The target is a bacterial glutaredoxin-like protein: MKPIALFTLPNCKWCKEVIFYLKSKNLKYNLIDLSKNKQALIDCQKHCSGAPVLLIGNKWICGFDKNKINKELGIK

The starting antibody Fv, with its heavy and light chains each numbered sequentially: VH: EVKLLESGGGLVQPGGSLKLSCAASGFTISNSDMNWVRQAPGKGLEWIGEISHDGKHKNYTPSLKDKFIISRDNAKNTLYLQMIKVRSEDTALYYCVRDSVKDPADVSWGQGTLVTVSA VL: QAVVTQESALTTSPGETVTLTCRSSTGAVTESNFANWVQEKPDHLFTGLIGGASRRAPGVPARFSGSLIGDKAALTITGAQTEDEAIYFCALELLLGVVFGGGTKLTVL

In silico complex, binder last:
């Protein structure tokens, strides 16, 4: 299983949706609150402009992009 | 009818403080994320910050952090902006802006209140 | 610091279709940036038009539509009317907060 890091902000509009999706697929993930982790925020800004941000294995995914998430996890 | 009415603007000296209010009617602000936005004379719009519908989360434009404190009183249906140690560049119209939690496309703007900072 | 860029001015005629664009210096505009479009008319009258890139606010005429085109958010006015002469701002939700574009002055002649 590829590791899943999910980067969120407290006021993130899509963050509940992506969490619901991951839980509905019975997927484990590490949740990182960007408001409490300056280095994670800096790292996310190198790859994405908005939240949520996912790192699946070594692939950065910007926003709740189901197609890219499913591709990296081998979900049909 | 959703209405937002800002008040508390006026003349303030540099280094002073001022607290702006935004009275809401036609909806219960406990169902909305609330924002402050300003427009300096002859300039565009600048987002100051937001406060979540339950008041638990606040976020500010980084350069404006520590200059403003956003708060809300859901029982009074009112949003506030505390301005701290104002400077001449803080002269602007200040608007409250509602984002409906039910429909984020449903955005309402107030009429603005003018803050003038002069010696 | 992130910069959101819009055309400074556009001119159209009644009945024409015009498209305003909104670009981010931090990369492509996506659904996660929740592009908002707001109209400013005299005297400082602001009306929300589009939220979430493409959702029309209640009561906004159907001639206004929002979309993502390439790396930009876009506001399209299909069949422009003289009352659409205004300044149009876009706003993007970025990781550090909301950033407004400089606004587009639309002239309808």
């Amino acid at each position: 299983m590829k590791p899943i890091a999910l980067f969120t902000l407290p006021n993130c509009k899509w963050c509940k949706e992506v969490i619901f999706y991951l839980k509905s697929k019975n997927l484990k993930y590490n949740l990182i609150d960007l408001s409490k982790n300056k280095q994670a925020l800096i790292d996310c800004q190198k790859h994405c402009s908005g939240a949520p941000v996912l790192l699946i294995g070594n692939k950065w995914i910007c926003g709740f992009d189901k197609n890219k998430i499913n591709k990296e996890l081998g979900i049909k | 009818e959703v209405k937002l009415l800002e008040s508390g603007g006026g003349l303030v000296q540099p280094g002073g403080s001022l607290k702006l209010s935004c009275a809401a009617s036609g909806f219960t602000i406990s169902n909305s994320d609330m924002n402050w936005v300003r427009q300096a004379p002859g300039k565009g719009l600048e987002w100051i910050g937001e406060i979540s519908h339950d008041g638990k989360h606040k976020n500010y434009t980084p350069s404006l952090k520590d200059k403003f404190i956003i708060s809300r009183d859901n029982a009074k249906n009112t949003l506030y902006l505390q301005m701290i140690k104002v400077r001449s560049e803080d002269t602007a119209l200040y608007y409250c802006v509602r984002d409906s939690v039910k429909d984020p496309a449903d955005v309402s703007w107030g009429q603005g209140t003018l803050v003038t900072v002069s010696a | 610091q992130a910069v959101v860029t819009q055309e400074s001015a556009l001119t159209t005629s009644p009945g024409e279709t015009v498209t305003l664009t909104c670009r981010s210096s931090t990369g492509a505009v996506t659904e996660s940036n929740f592009a908002n479009w707001v109209q400013e008319k005299p005297d400082h009258l602001f009306t929300g038009l589009i939220g979430g890139a493409s959702r029309r606010a209640p009561g906004v005429p159907a001639r206004f539509s929002g979309s993502l085109i390439g790396d930009k958010a876009a506001l399209t006015i299909t069949g422009a009317q003289t009352e659409d002469e205004a300044i149009y701002f876009c706003a993007l939700e970025l990781l550090l907060g909301v950033v407004f574009g400089g606004g587009t002055k639309l002239t309808v002649l």

All structures and binding effects described here are computed rather than measured.

## Round 1: light 93

Is complex formation with the target favoured or disfavoured by light Glu93Gln?

Neither; predicted binding stays about the same. Light Glu93 lies against target Lys13 and forms a salt bridge with it, whereas the neutral glutamine only grazes target Gly50. Target Asn11 loses its packing with heavy Glu50 but gains a hydrogen bond from heavy Asp33, which may offset the losses. The starting antibody remains the working design.

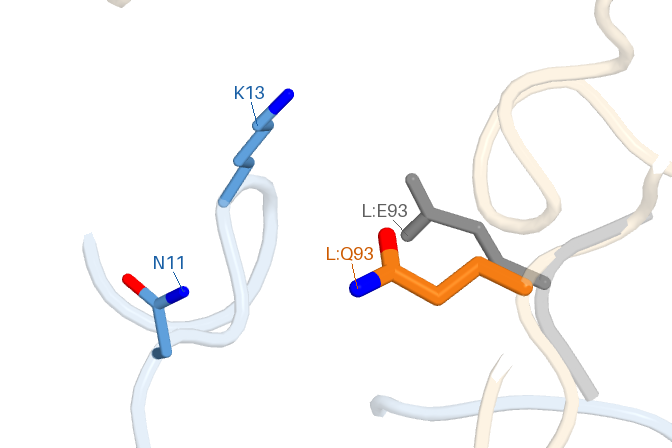
Light Glu93Gln, with the old side chain in gray, the new one in orange, and target Asn11 and Lys13 in blue. In every panel, a dashed line is a polar contact in that particular model; the description keeps to bonds found in a majority of the models.

## Round 2: light 32

Does the light Ser32Met variant bind better or worse than the working design?

Worse; predicted binding drops. The serine sits at the edge of contact with target Trp14, Ala51, Pro52, Gly63 and Phe64. With methionine, the complex cannot be modelled reliably, so crowding by the longer side chain is only a guess. Serine stays.

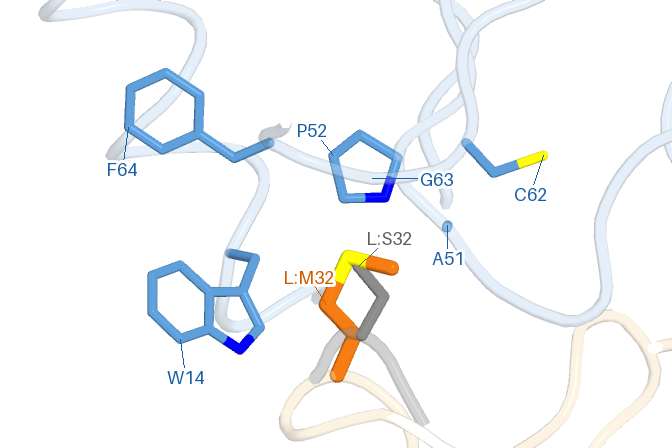
Light Ser32Met near target Trp14, Pro52, Gly63 and Phe64.

## Round 3: light 95

Is light Leu95Gly predicted to strengthen or weaken binding?

It is predicted to weaken it. The leucine nestles against target Leu41, Cys44, Gln45, Ser49, Gly50 and Ala51, and its backbone hydrogen-bonds to that of Ser49. The variant's placement is uncertain, but removing the side chain probably empties this pocket and loosens the loop. The mutation is dropped.

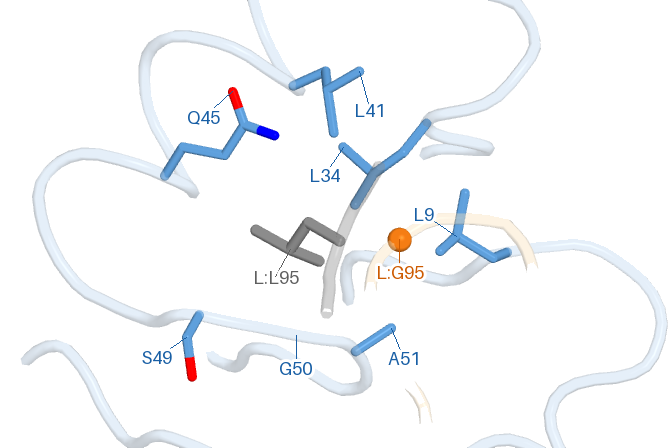
Light Leu95Gly with target Leu41, Gln45, Ser49 and Ala51.

## Round 4: light 33 and 95

Do light Asn33Tyr and light Leu95Gln together affect binding?

They seem to: predicted binding weakens. In the working design, light Asn33 hydrogen-bonds to target Ser49 and light Leu95 occupies the neighbouring pocket. No dependable structure emerges for the variant. A bulky tyrosine could break that bond and a polar glutamine could suit the pocket poorly, but their effects cannot be separated. Neither is kept.

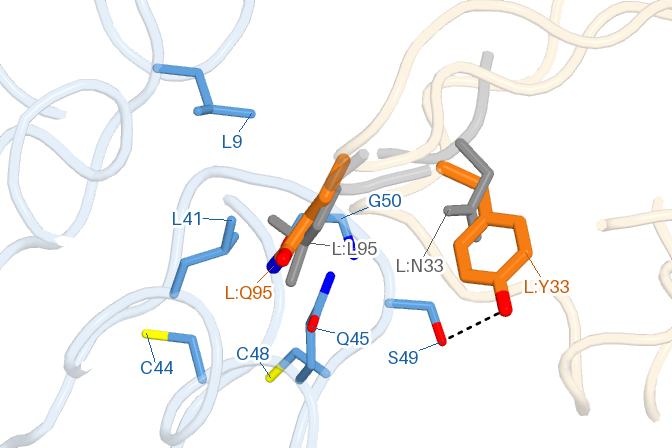
Light Asn33Tyr and Leu95Gln with target Leu41, Cys44, Gln45 and Ser49.

## Round 5: light 94 and 95

Does combining light Leu94Tyr with light Leu95Lys strengthen binding?

No, computed binding gets weaker. Light Leu94 only brushes target Ser49, while light Leu95 supplies the pocket contacts. Burying a charged lysine near target Leu41 would plausibly be costly, although the variant's geometry is unresolved and the tyrosine may share the blame. Both leucines remain.

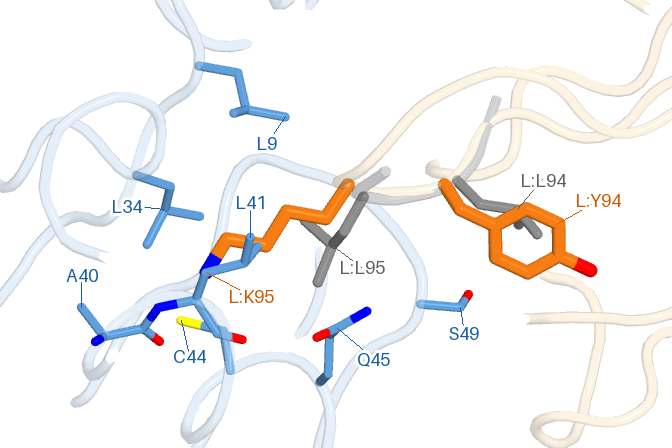
Light Leu94Tyr and Leu95Lys overlaid on the earlier design's pose, with target Leu41, Cys44, Gln45 and Ser49.

## Round 6: light 93

Would light Glu93Arg help or hurt the interaction?

It is predicted to help. The salt bridge and packing with target Lys13 disappear, and the arginine just reaches target Ser49 and Gly50. Heavy His57 replaces heavy Glu50 in packing against target Asn11, while light Leu95 stops packing against target Ser49.

These contacts do not readily explain the gain. Glutamine also removes the negative charge without helping, so that alone seems insufficient. Light Arg93 enters the working design.

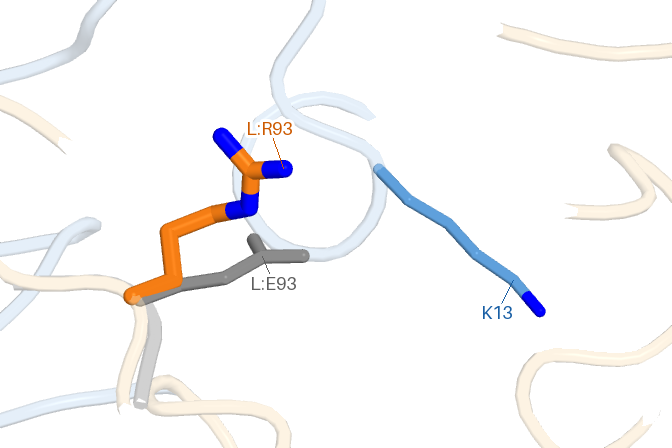
Light Glu93Arg beside target Lys13.

## Round 7: light 95

Does light Leu95Phe favour or disfavour formation of the complex?

It strongly favours it, according to the prediction. Phenylalanine keeps the leucine's contacts and the backbone hydrogen bond to target Ser49, and adds packing against target Leu34, Cys48, Ser49 and Val53. The larger aromatic ring probably fills this mostly nonpolar pocket more completely.

Elsewhere, light Thr26 gains a hydrogen bond to the backbone of target Cys48 and light Ser32 settles against target Trp14, while heavy His57 leaves target Pro10. Light Phe95 is carried forward alongside Arg93.

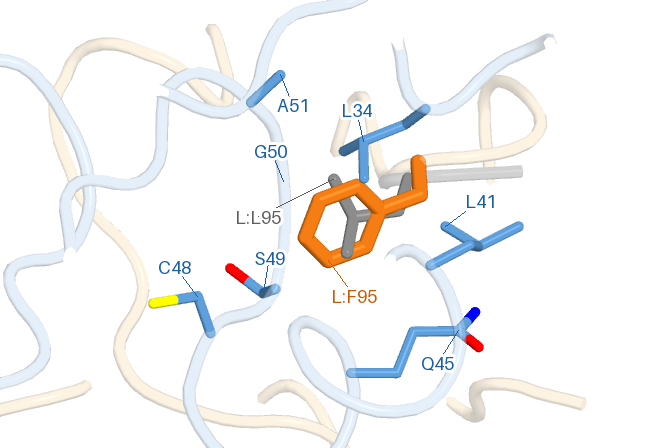
Light Leu95Phe among target Leu34, Leu41, Gln45, Cys48 and Ser49.

## Round 8: light 32

If you ordered the light Ser32Asn variant, should you expect better or worse binding than from the working design?

Much worse; predicted binding falls sharply. Serine rests against target Trp14. Asparagine keeps that contact, adds a hydrogen bond to Trp14 and presses on target Pro52 and Gly63, but light Thr26 loses its bond to target Cys48. The extra bulk may shift the loop, making local contacts at the expense of the wider fit. Serine is retained.

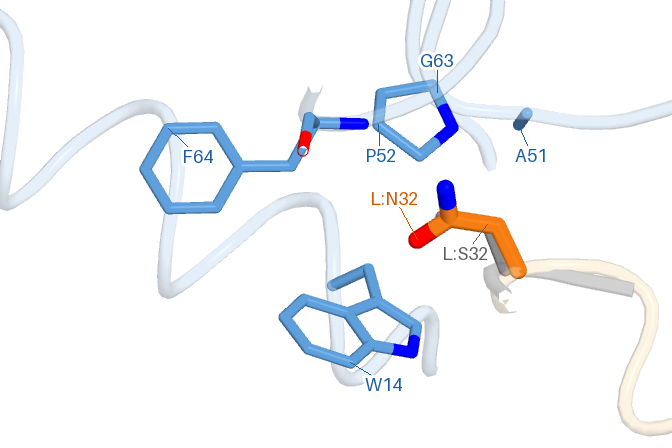
Light Ser32Asn with target Trp14, Pro52 and Gly63.

## Round 9: light 33 and 95

Are light Asn33His and light Phe95Leu together predicted to strengthen or weaken binding?

They are predicted to weaken it greatly. The pair replaces both the asparagine that bonds to target Ser49 and the ring in the pocket, and no trustworthy arrangement is found. Undoing round 7 probably accounts for part of the loss. The same sequence with light Asn33 does have a defined interface in round 6, which suggests that histidine also does harm. The working design is unchanged.

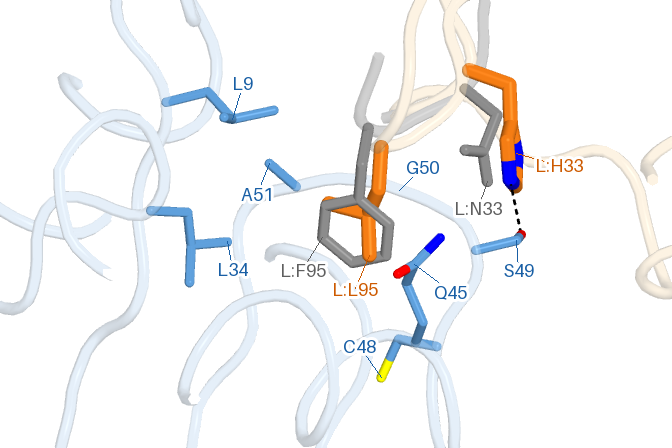
Light Asn33His and Phe95Leu with target Leu34, Gln45, Cys48 and Ser49.

## Round 10: light 32

Does light Ser32Arg affect how the antibody binds?

It seems to: computed binding weakens severely. A long, charged side chain replaces the small serine against target Trp14, and its contacts cannot be assigned with confidence. Methionine, asparagine and arginine differ in chemistry but are all larger than serine, so limited space is the simplest inference. The mutation is set aside.

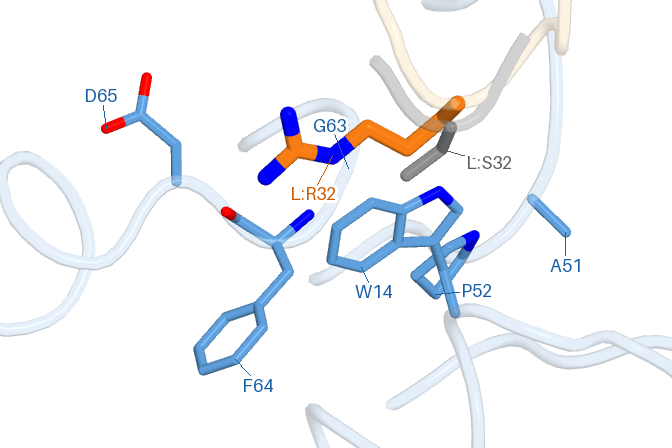
Light Ser32Arg near target Trp14, Pro52, Phe64 and Asp65.

## Round 11: light 29

Does light Val29Phe strengthen binding to the target?

No, predicted binding gets far weaker. Valine skims target Ser49, while phenylalanine finds no lasting contact. The hydrogen bonds from light Thr26 to target Cys48 and from the light Ala28 backbone to target Ser49 both vanish, suggesting that the ring distorts their loop. Heavy His57 moves from target Asn11 to Pro10 and light Phe95 reaches target Leu9, apparently without compensating. Valine stays.

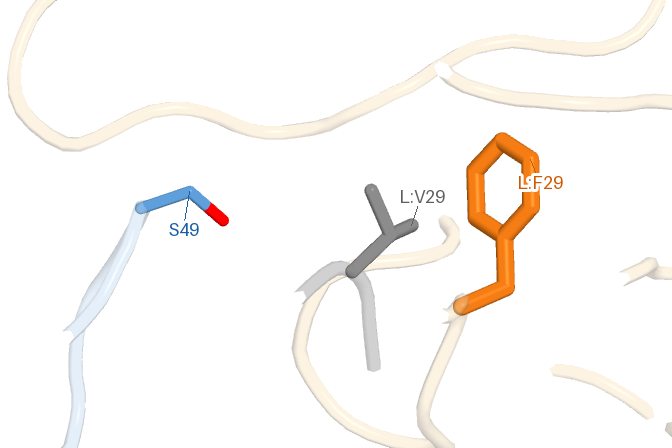
Light Val29Phe with target Ser49.

## Round 12: heavy 100 and light 34

Would heavy Ser100Pro with light Phe34Met help or hurt the interaction?

The pair is expected to help. Heavy position 100 makes no persistent target contact as either residue, and light Met34 lies against target Trp14 as the phenylalanine does. The contacts therefore leave the gain unexplained. Proline might stiffen its loop, or flexible methionine might fit the tryptophan better, but neither can be credited alone. Both join the working design.

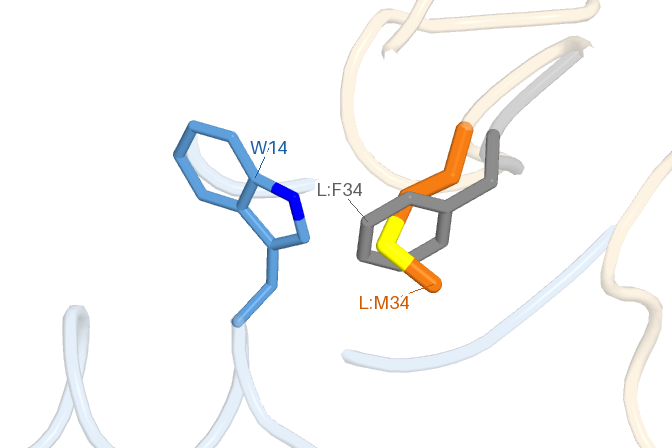
Light Phe34Met beside target Trp14.

## Round 13: light 94

Is complex formation favoured or disfavoured by light Leu94Phe?

Disfavoured, as modelled. Both side chains lean on target Ser49, but their surroundings rearrange. Heavy Asp99 gains a salt bridge to target Lys13, and light Ser32 packs against target Gly50 and hydrogen-bonds to its backbone. Meanwhile, light Glu31 and Ser32 lose their packing with target Trp14, and light Ala28 loses its bond to target Ser49. The losses appear to outweigh the gains, and leucine is kept.

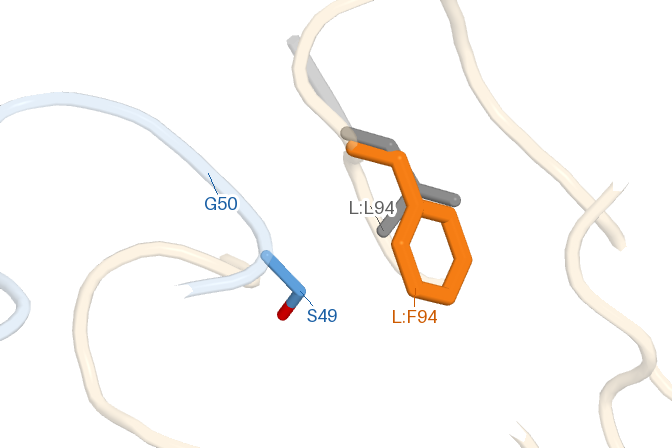
Light Leu94Phe with target Ser49 and Gly50.

## Round 14: heavy 33 and 99

Does a variant with heavy Asp33Leu and heavy Asp99Glu bind better or worse than the working design?

Worse; predicted binding declines. Neither position consistently touches the target before or after, so the contacts offer no explanation. An indirect effect on the shape of the heavy-chain loops is possible. Both aspartates remain.

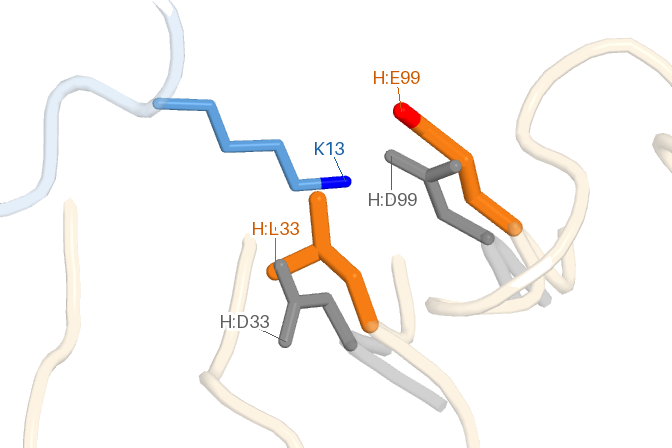
Heavy Asp33Leu and Asp99Glu with target Lys13.

## Round 15: light 27 and 33

Is light Gly27Thr with light Asn33Asp predicted to strengthen or weaken binding?

The pair is predicted to weaken it. The glycine makes only glancing contact with target His47, Cys48 and Ser49, whereas threonine packs against Cys48 and hydrogen-bonds to the Ser49 backbone. Light Asp33 keeps its predecessor's bond to target Ser49 and light Ser32 gains contact with target Gly63, but light Ala28 loses its backbone bond to Ser49.

The loop may need glycine's flexibility, or the new charge may be costly to bury; this round cannot tell which. Neither mutation is adopted.

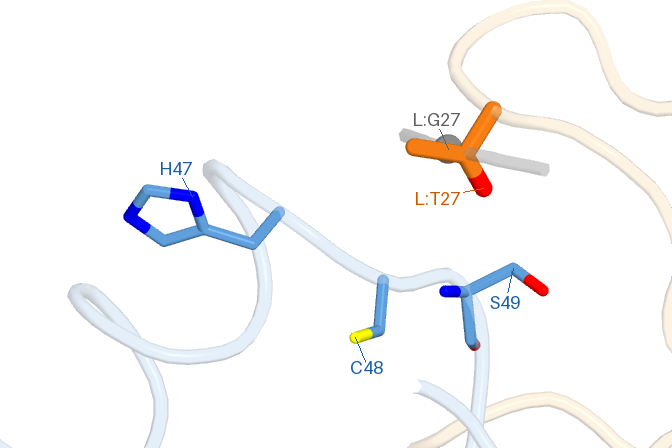
Light Gly27Thr with target His47, Cys48 and Ser49.

## What the predictions favour

The best design is the one from round 12, carrying heavy Ser100Pro and light Phe34Met, Glu93Arg and Leu95Phe. It is predicted to bind far better than the starting antibody, and its interface is modelled with confidence.

Its sequence: VH: EVKLLESGGGLVQPGGSLKLSCAASGFTISNSDMNWVRQAPGKGLEWIGEISHDGKHKNYTPSLKDKFIISRDNAKNTLYLQMIKVRSEDTALYYCVRDPVKDPADVSWGQGTLVTVSA VL: QAVVTQESALTTSPGETVTLTCRSSTGAVTESNMANWVQEKPDHLFTGLIGGASRRAPGVPARFSGSLIGDKAALTITGAQTEDEAIYFCALRLFLGVVFGGGTKLTVL

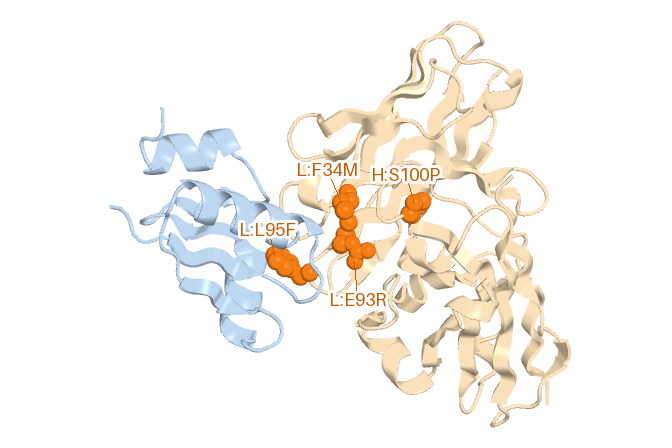
The whole final complex, with the target in pale blue, the antibody in pale orange and the side chains that differ from the start as orange spheres.

The predictions favour an interface carried by the light chain, with heavy His57 adding a contact to target Asn11. Its anchor is light 95, where phenylalanine outperforms leucine in the pocket lined by target Leu34, Leu41, Cys44 and Val53. Beside it, light Thr26, Asn33 and the backbones of light Ala28 and Phe95 hydrogen-bond to the target loop at Cys48 and Ser49, with light Leu94 packed alongside.

Target Trp14 is met by light Glu31, Ser32 and Met34. The small serine, which also bonds to the backbone of target Phe64, fares best of the residues tried at light 32. Light Arg93 is favoured, as is light Met34 paired with heavy Pro100, though the reasons are unclear.

The predictions argue against glycine at light 95 and added bulk at light 29, 32 or 94. Polar residues at light 95 and replacements for light Asn33 also look unpromising, although they appear only in paired mutations. New contacts are best sought without disturbing the hydrogen bonds of light Thr26 and Ala28, since every variant seen to lose either has weaker predicted binding.